# Reading a minibinder's interface with an EAL domain-containing protein

The target is an EAL domain-containing protein from Enterobacteriaceae, and the binder is a 63-residue miniprotein. Every structure and binding outcome here is computed, and nothing was measured.

Target sequence: MWYAFLLGGMSGTFVGLLCYYLMSVRMRPGREIMTAIKREQFYVVYQPVVDTQALRVTGLEVLLRWRHPVAGEIPPDAFINFAEAQKMIVPLTQHLFELIARDAAELEKVLPVGVKFGINIAPAHLHSESFKADIQKLLTSVNACPHTISRLCWKLPSAIC

Starting binder: SNFSVILEITVKKGKPVIILTVVVNGEVLKIEVEVDDSPEGKKELKMMVKLAYEIKEELEEEQ

Predicted complex (target, then binder):
Amino acid sequence: MWYAFLLGGMSGTFVGLLCYYLMSVRMRPGREIMTAIKREQFYVVYQPVVDTQALRVTGLEVLLRWRHPVAGEIPPDAFINFAEAQKMIVPLTQHLFELIARDAAELEKVLPVGVKFGINIAPAHLHSESFKADIQKLLTSVNACPHTISRLCWKLPSAIC
Amino acid sequence: SNFSVILEITVKKGKPVIILTVVVNGEVLKIEVEVDDSPEGKKELKMMVKLAYEIKEELEEEQ
């Protein structure tokens, strides 16, 4: 009987702590995204697009990743949908462009000439006042590596998959 | 049909890393190649692309 009360009390406390943790992680998604940007929790993965006849890399698909220190890898669908709902897509995409610009010089070491970068663009960013400036800034940053980046390709729908 | 072959590049601690991930029936094989400041990095990506394609063809033939 006594151990049944102890187990019940410990289970209730555990459930309460778990619920509090889950709510804390979920209730401020916009602030979580800004914090993740500041703490360098985002990184970029580049998937080669290959011409199957020549086995030659002709492009890269640019994919954003979020490694959260507690939750681990957060699926792109989860954080992109949340960022869209919270109107955080523009800051997140600006950060993506900054990360691409940081990676560009190192990518040149492995990429053939004339590789196209496939970047997913959200409608919210496309229609934003900052869009043209953001694109020009990216192009200026990557023009230091002219052999690597010759074209930007846009994809719909969910901007960063 | 129960396999995936994924080739990715990322930049980690200032170095390009080429990552080949092969998943067969839930079992994962991952090959990572760090590219130093060697001039051979373009050859390494070409080699990894060829390897990924050869593995993909082999797995398709097992069907």
């Amino acid at each position: 009987m006594w151990y049944a009360f102890l187990l019940g009390g410990m289970s209730g406390t555990f459930v309460g702590l778990l619920c509090y943790y889950l709510m804390s992680v979920r209730m401020r998604p916009g602030r979580e995204i800004m914090t993740a940007i500041k703490r360098e929790q985002f990184y970029v993965v580049y998937q080669p697009v290959v011409d199957t006849q020549a086995l030659r890399v002709t492009g890269l698909e640019v994919l954003l990743r979020w490694r959260h220190p507690v939750a681990g890898e957060i699926p792109p669908d989860a954080f992109i949908n949340f960022a869209e709902a919270q109107k955080m897509i523009v800051p997140l995409t600006q950060h993506l462009f900054e990360l691409i610009a940081r990676d560009a010089a190192e990518l040149e070491k492995v990429l053939p000439v004339g590789v196209k970068f496939g970047i997913n663009i959200a409608p919210a960013h496309l229609h934003s006042e900052s869009f043209k400036a953001d694109i020009q800034k990216l192009l200026t940053s990557v023009n230091a590596c002219p052999h690597t980046i010759s074209r930007l390709c846009w994809k719909l729908p969910s901007a960063i998959c | 049909s129960n396999f995936s072959v994924i080739l990715e590049i990322t930049v980690k601690k200032g170095k390009p890393v080429i990552i080949l991930t092969v998943v067969v029936n839930g079992e994962v094989l991952k090959i990572e190649v760090e590219v130093d400041d060697s001039p051979e990095g373009k050859k390494e990506l070409k080699m990894m692309v060829k390897l990924a394609y050869e593995i993909k063809e082999e797995l398709e033939e097992e069907q």

The binder's first strand lies along a target strand, with I9 hydrogen-bonded backbone to backbone with target Y46. Binder V11, P16 and V35 rest against the target helix spanning D103 to V110. The binder's own helix runs across the site, from K42 near target V110 and L111, through L45 and V49, to Y53 on target L55.

All mutations are in the binder. Each mutant is made from and compared with the working design, the best one so far.

## The strand pairing and its surroundings

Besides pairing with target Y46, I9 touches target P48 and V110, while T10 hydrogen-bonds to the backbone of target V44. Is the I9V, T10F mutant predicted to bind worse?

Yes, worse, and it has no reliable placement on the target. Valine may underfill the space at 9, or phenylalanine may crowd the paired strands, but the two effects cannot be separated.

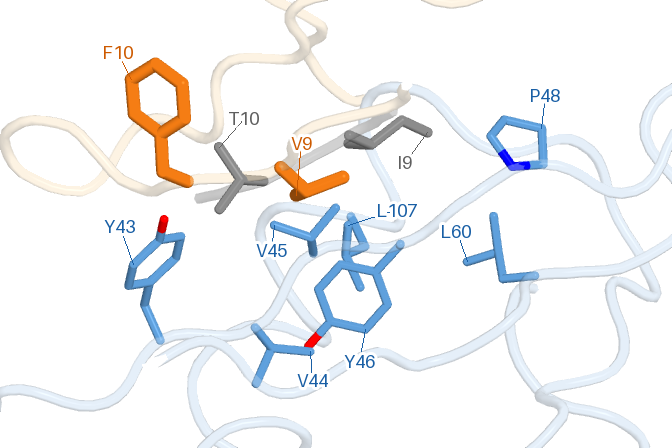
I9V and T10F overlaid on the earlier pose near target Y43 to Y46 and P48, with old side chains gray, new ones orange and target residues blue. These views use one predicted model apiece and draw its polar contacts as dashes; the discussion ignores those that don't recur across predictions.

T10 has its hydrogen bond to target V44, and binder K46, in the helix, makes no lasting contact. A colleague expects T10V with K46Q to weaken predicted binding. Do you agree?

The prediction is for stronger binding, and both mutations enter the working design. V10 lies against target V45, Q46 hydrogen-bonds to the backbone of target L55, and binder Y53 reaches target T52. Valine keeps threonine's branched shape while offering a nonpolar surface, which plausibly suits target V45. Either mutation could account for the gain.

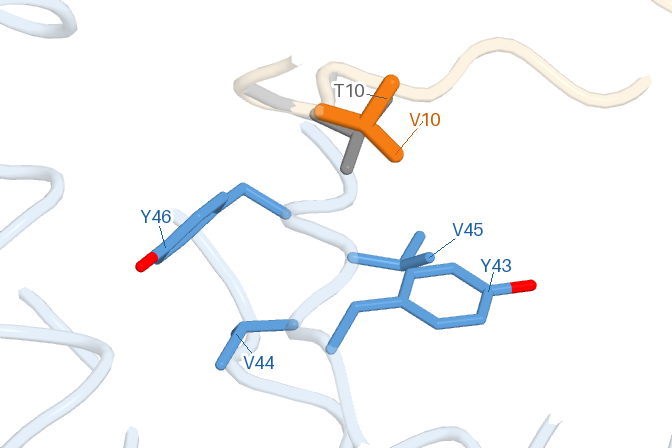
T10V beside target Y43, V44, V45 and Y46.

V11 sits against target D103, E106 and L107, and P16 against target E106, K109 and V110. What do V11H and P16Y together do to predicted affinity?

They lower it sharply, leaving no dependable pose. Both introduce aromatic rings where compact residues meet the target helix, so crowding is a likely cause, though neither is tested alone.

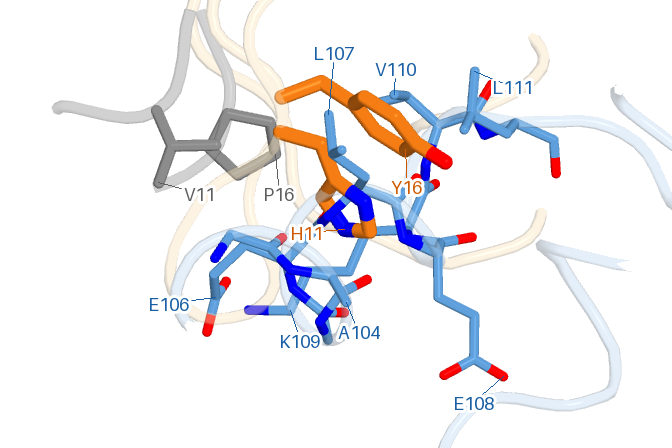
V11H and P16Y overlaid on the earlier pose beside target D103 to L111.

## The helix tip and the third strand

E62, near the end of the binder's helix, has no regular contact with the target. Suppose E62A were present. Would the model show a poorer binder?

No, one about as good as before. A62 also stays clear of the target, suggesting that this charge matters little. The working design keeps E62.

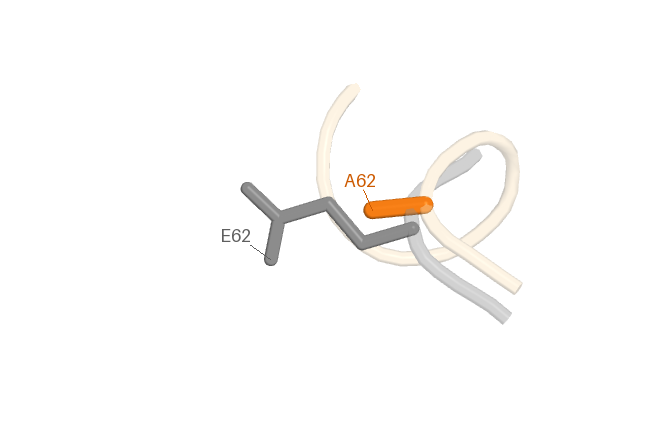
E62A, with no target residue close enough to draw.

L29, in the third strand, likewise makes no lasting contact. In the model, does L29R tighten or loosen the complex?

It tightens it greatly and is carried forward. R29 makes no steady contact either. Elsewhere, binder K42 gains a hydrogen bond to the backbone of target L111, and binder Y53 leaves target T52. These small shifts do not explain so large a gain. An effect on the binder's fold or overall charge is possible.

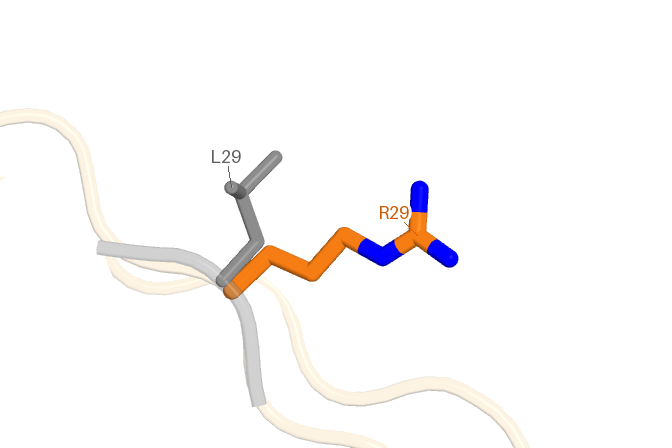
L29R, with no target residue close enough to draw.

## The strand edge and the start of the helix

I9 now pairs with target Y46 and touches target V110. K42 rests on target V110 and L111 and hydrogen-bonds to the backbone at target E108, K109 and L111. Is the I9M, K42I mutant going to bind worse in the prediction?

Yes, far worse. M9 keeps the pairing and adds contacts with target Y46 and L60, and binder S38 meets target K109. I42 retains the packing but none of the hydrogen bonds. Lysine's amino group suits the exposed carbonyls at the end of a helix, so its loss is a plausible cause, although M9 may contribute.

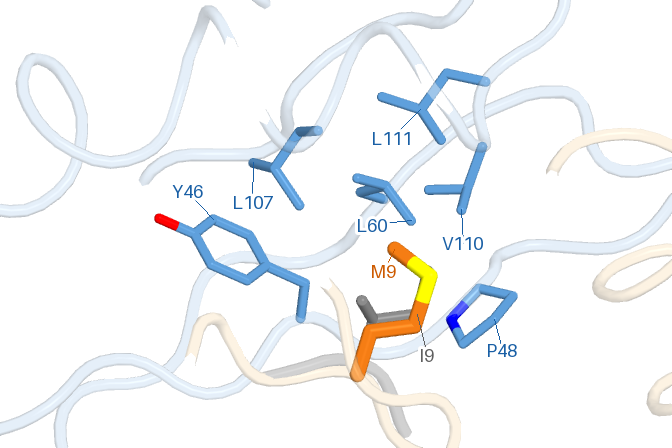
I9M near target Y46, P48, L60, L107, V110 and L111.

With I9 still at target Y46 and V110, your colleague thinks I9F alone gives poorer predicted binding than the working design. Is that true?

Yes, and by a wide margin. F9 keeps the pairing and touches target Y46, P48, L60, L107 and L111. However, binder K42 loses its hydrogen bonds to target E108 and L111 and its contact with target V110. The ring may disturb the neighbouring helix's seating, so extra contacts here need not mean a better fit.

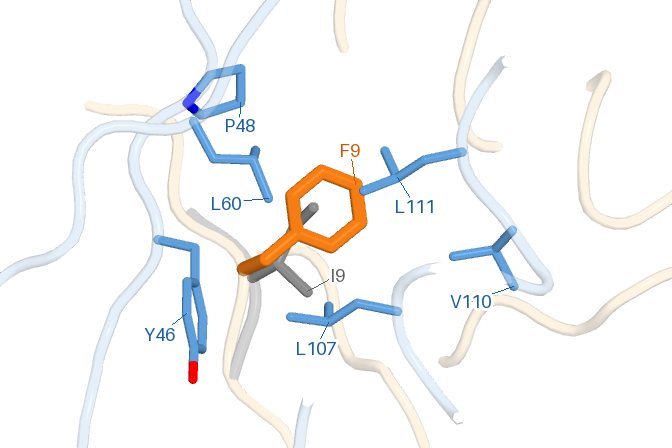
I9F among target Y46, P48, L60, L107, V110 and L111.

E8 lies across target V45 and Q47 and hydrogen-bonds to the latter. What does E8L do to computed affinity?

It leaves it about unchanged, so E8 stays. L8 covers the same residues without the hydrogen bond, and binder I9 regains contact with target P48. Nonpolar packing may make up for the lost polar interaction.

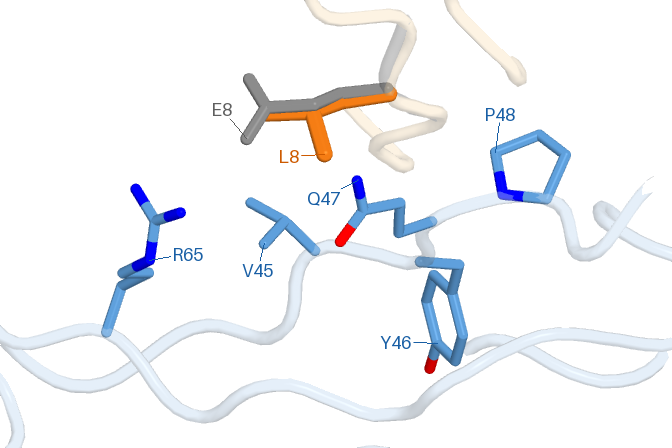
E8L near target V45, Q47 and R65.

G41, early in the binder's helix, only grazes target K109 and V110. If G41F were present, would the binder be predicted to bind more poorly?

Yes, much more poorly, with no trustworthy placement. Glycine has no side chain and lets neighbouring surfaces approach closely. A ring here probably collides with the target or with the binder itself.

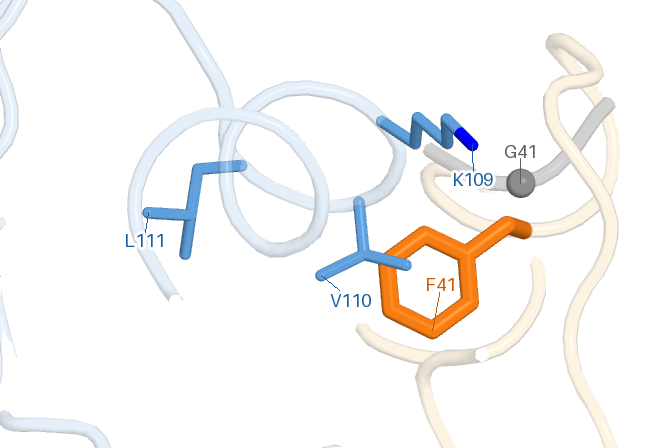
G41F overlaid on the earlier pose near target K109, V110 and L111.

L7 rests on target P48, and G41 skims target K109 and V110. Do L7M and G41L tighten or loosen the modelled complex?

They loosen it severely, and the pose becomes uncertain. This agrees with G41F in suggesting little room at 41, although a contribution from M7 cannot be excluded.

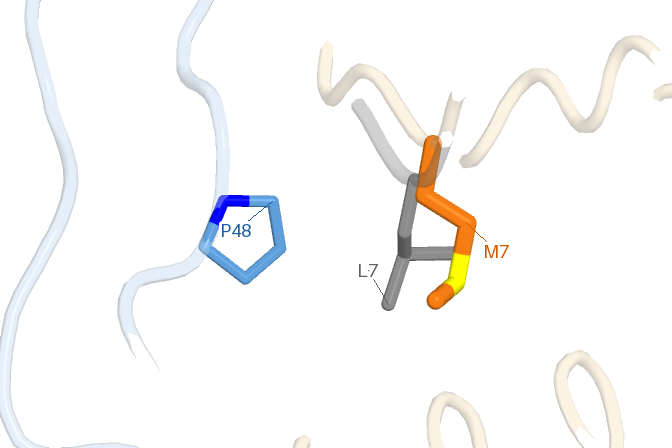
L7M beside target P48.

## The helix face and its flanks

I31, in the third strand, has no steady target contact, while Y53 lies on target V50 and L55. Is the I31L, Y53F mutant expected to bind worse?

No, about equally, and it is not adopted. L31 stays off the target, F53 keeps target L55 but loses V50, and binder V10 picks up target Y43. The tyrosine hydroxyl appears dispensable in this combination.

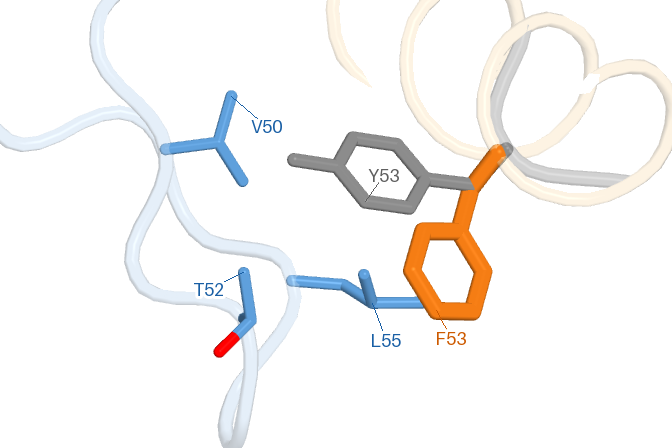
Y53F near target V50, T52 and L55.

L7 touches target P48, and L45 touches target V57. Your colleague suspects that L7I with L45M reduces predicted binding. What is your opinion?

Predicted binding is comparable, so both leucines remain. I7 still meets target P48, and M45 spreads over target P48, V57 and V110. Binder V49 gains target L55, while binder K42 loses its hydrogen bond to target L111. Flexible methionine seems to fit this nonpolar patch, with gains and losses perhaps cancelling.

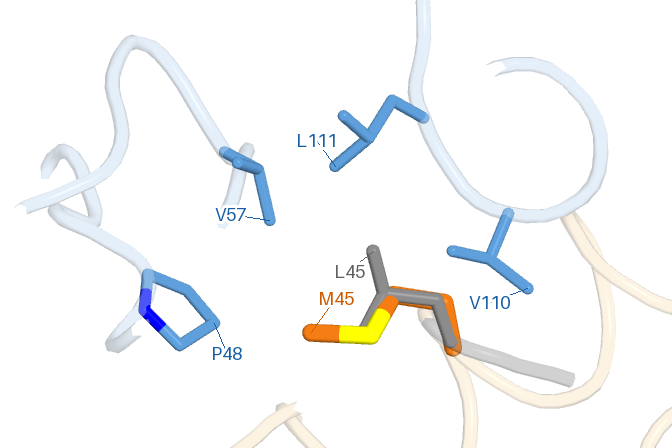
L45M near target P48, V57, V110 and L111.

V35, in a loop, rests on target V110, and L45 on target V57. How do V35I and L45F affect modelled affinity?

They lower it. I35 keeps target V110, and F45 reaches the same residues that methionine did. The contacts do not explain the drop. A rigid ring may fit less easily, or the larger residue at 35 may crowd the site.

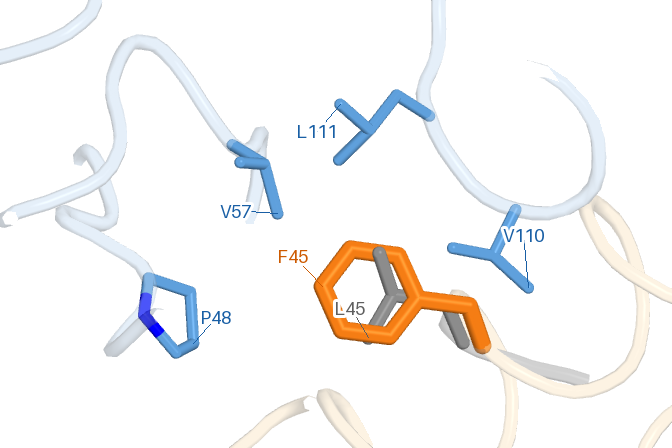
L45F near target P48, V57, V110 and L111.

E44 is in the binder's helix and makes no lasting contact with the target. Suppose it became lysine, E44K. Would predicted binding suffer?

No, it improves, and the mutation joins the working design. K44 also lacks a steady contact, and the only addition is binder V49 against target L55. Like L29R, this makes the binder more positive, which might suit acidic target residues such as D103, E106 and E108. The contacts do not establish that explanation.

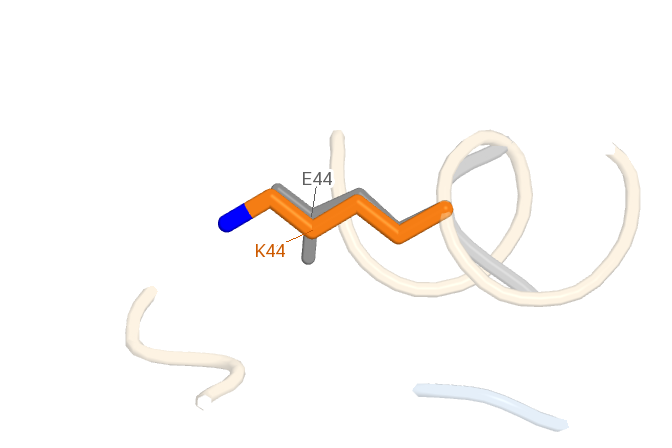
E44K, with no target residue close enough to draw.

K15, in the second strand, just brushes target E106. In the model, does K15V tighten or loosen the complex?

It loosens it considerably. V15 has no regular target contact, and binder K42 loses its hydrogen bonds to target E108 and L111. Lysine may supply a useful attraction to target E106 or support the local shape of the binder. Even a glancing residue can matter.

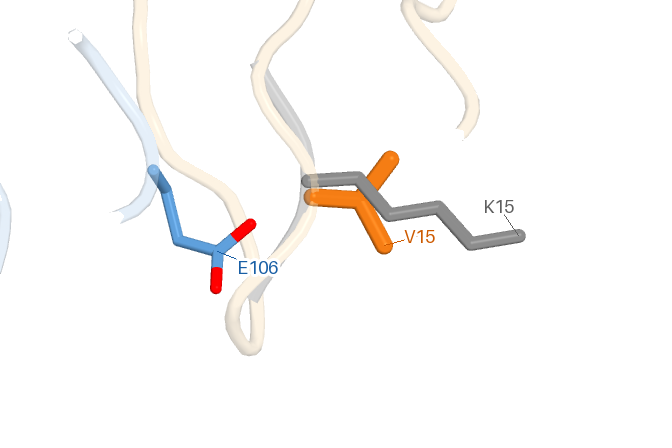
K15V near target E106.

V10 lies against target Y43 and V45, and L45 against target V57. Is the V10I, L45K mutant going to bind worse in the model?

Yes, far worse, and no pose can be trusted. Placing a charge against a nonpolar patch is usually costly, making K45 the likelier cause. Still, both mutants with a residue larger than valine at 10 fare poorly, so I10 may share responsibility.

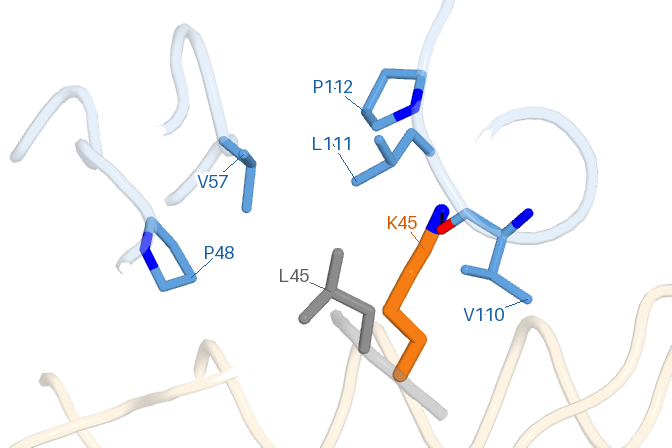
L45K overlaid on the earlier pose near target P48, V57, V110, L111 and P112.

Binder K50 makes only marginal contact with target L55. Your colleague thinks K50R weakens predicted binding. Is that so?

No, predicted binding is similar, and K50 stays. R50 is just as marginal against target L55, as might be expected when one long, positive side chain replaces another at the rim.

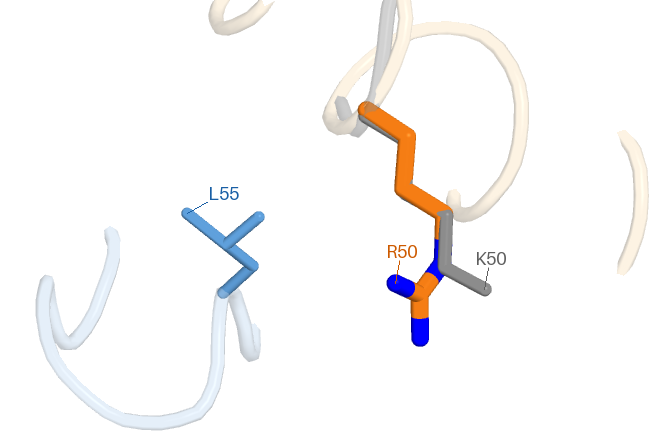
K50R near target L55.

## The whole interface

The best design carries T10V, L29R, E44K and Q46 in place of K46. It is predicted to bind far better than the start, with a confidently modelled interface.

Final binder: SNFSVILEIVVKKGKPVIILTVVVNGEVRKIEVEVDDSPEGKKKLQMMVKLAYEIKEELEEEQ

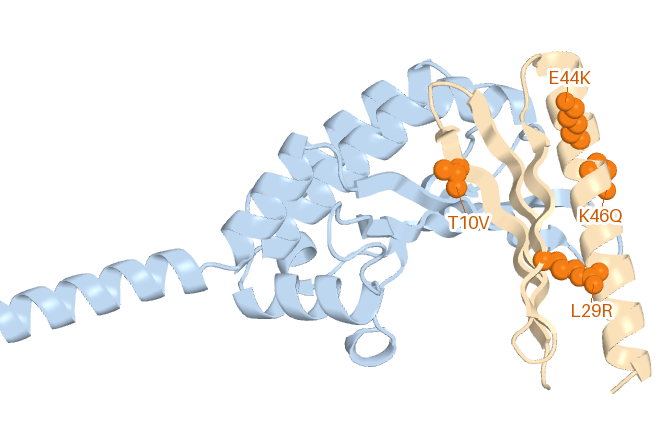
The whole final complex, with the target pale blue, the binder pale orange and side chains that differ from the start shown as orange spheres.

The predictions favor a binder strand paired with target Y46, with isoleucine at 9 and compact nonpolar residues at 10 and 11. Binder V10 covers target Y43 and V45, while V11, P16 and V35 fit against the target helix. Binder E8 hydrogen-bonds to target Q47 and forms a salt bridge with target R65, though leucine serves about as well.

Along the binder's helix, the models favor glycine at 41 and lysine at 42, which bonds to the backbone around target E108 to L111. Nonpolar or aromatic residues at 45, 49 and 53 cover target V57, V50 and L55, and Q46 adds a hydrogen bond to that last residue's backbone. Positive residues at binder 15, 29 and 44 are also favored, despite little or no direct contact.

The clearest changes to avoid are a ring at 9, bulk at 41 and valine in place of K15. Paired mutations also caution against rings at 10, 11 and 16, loss of K42, and a ring or charge at 45. For this target, the predictions reward a close fit that preserves the backbone hydrogen bonds more than larger side chains that simply touch more.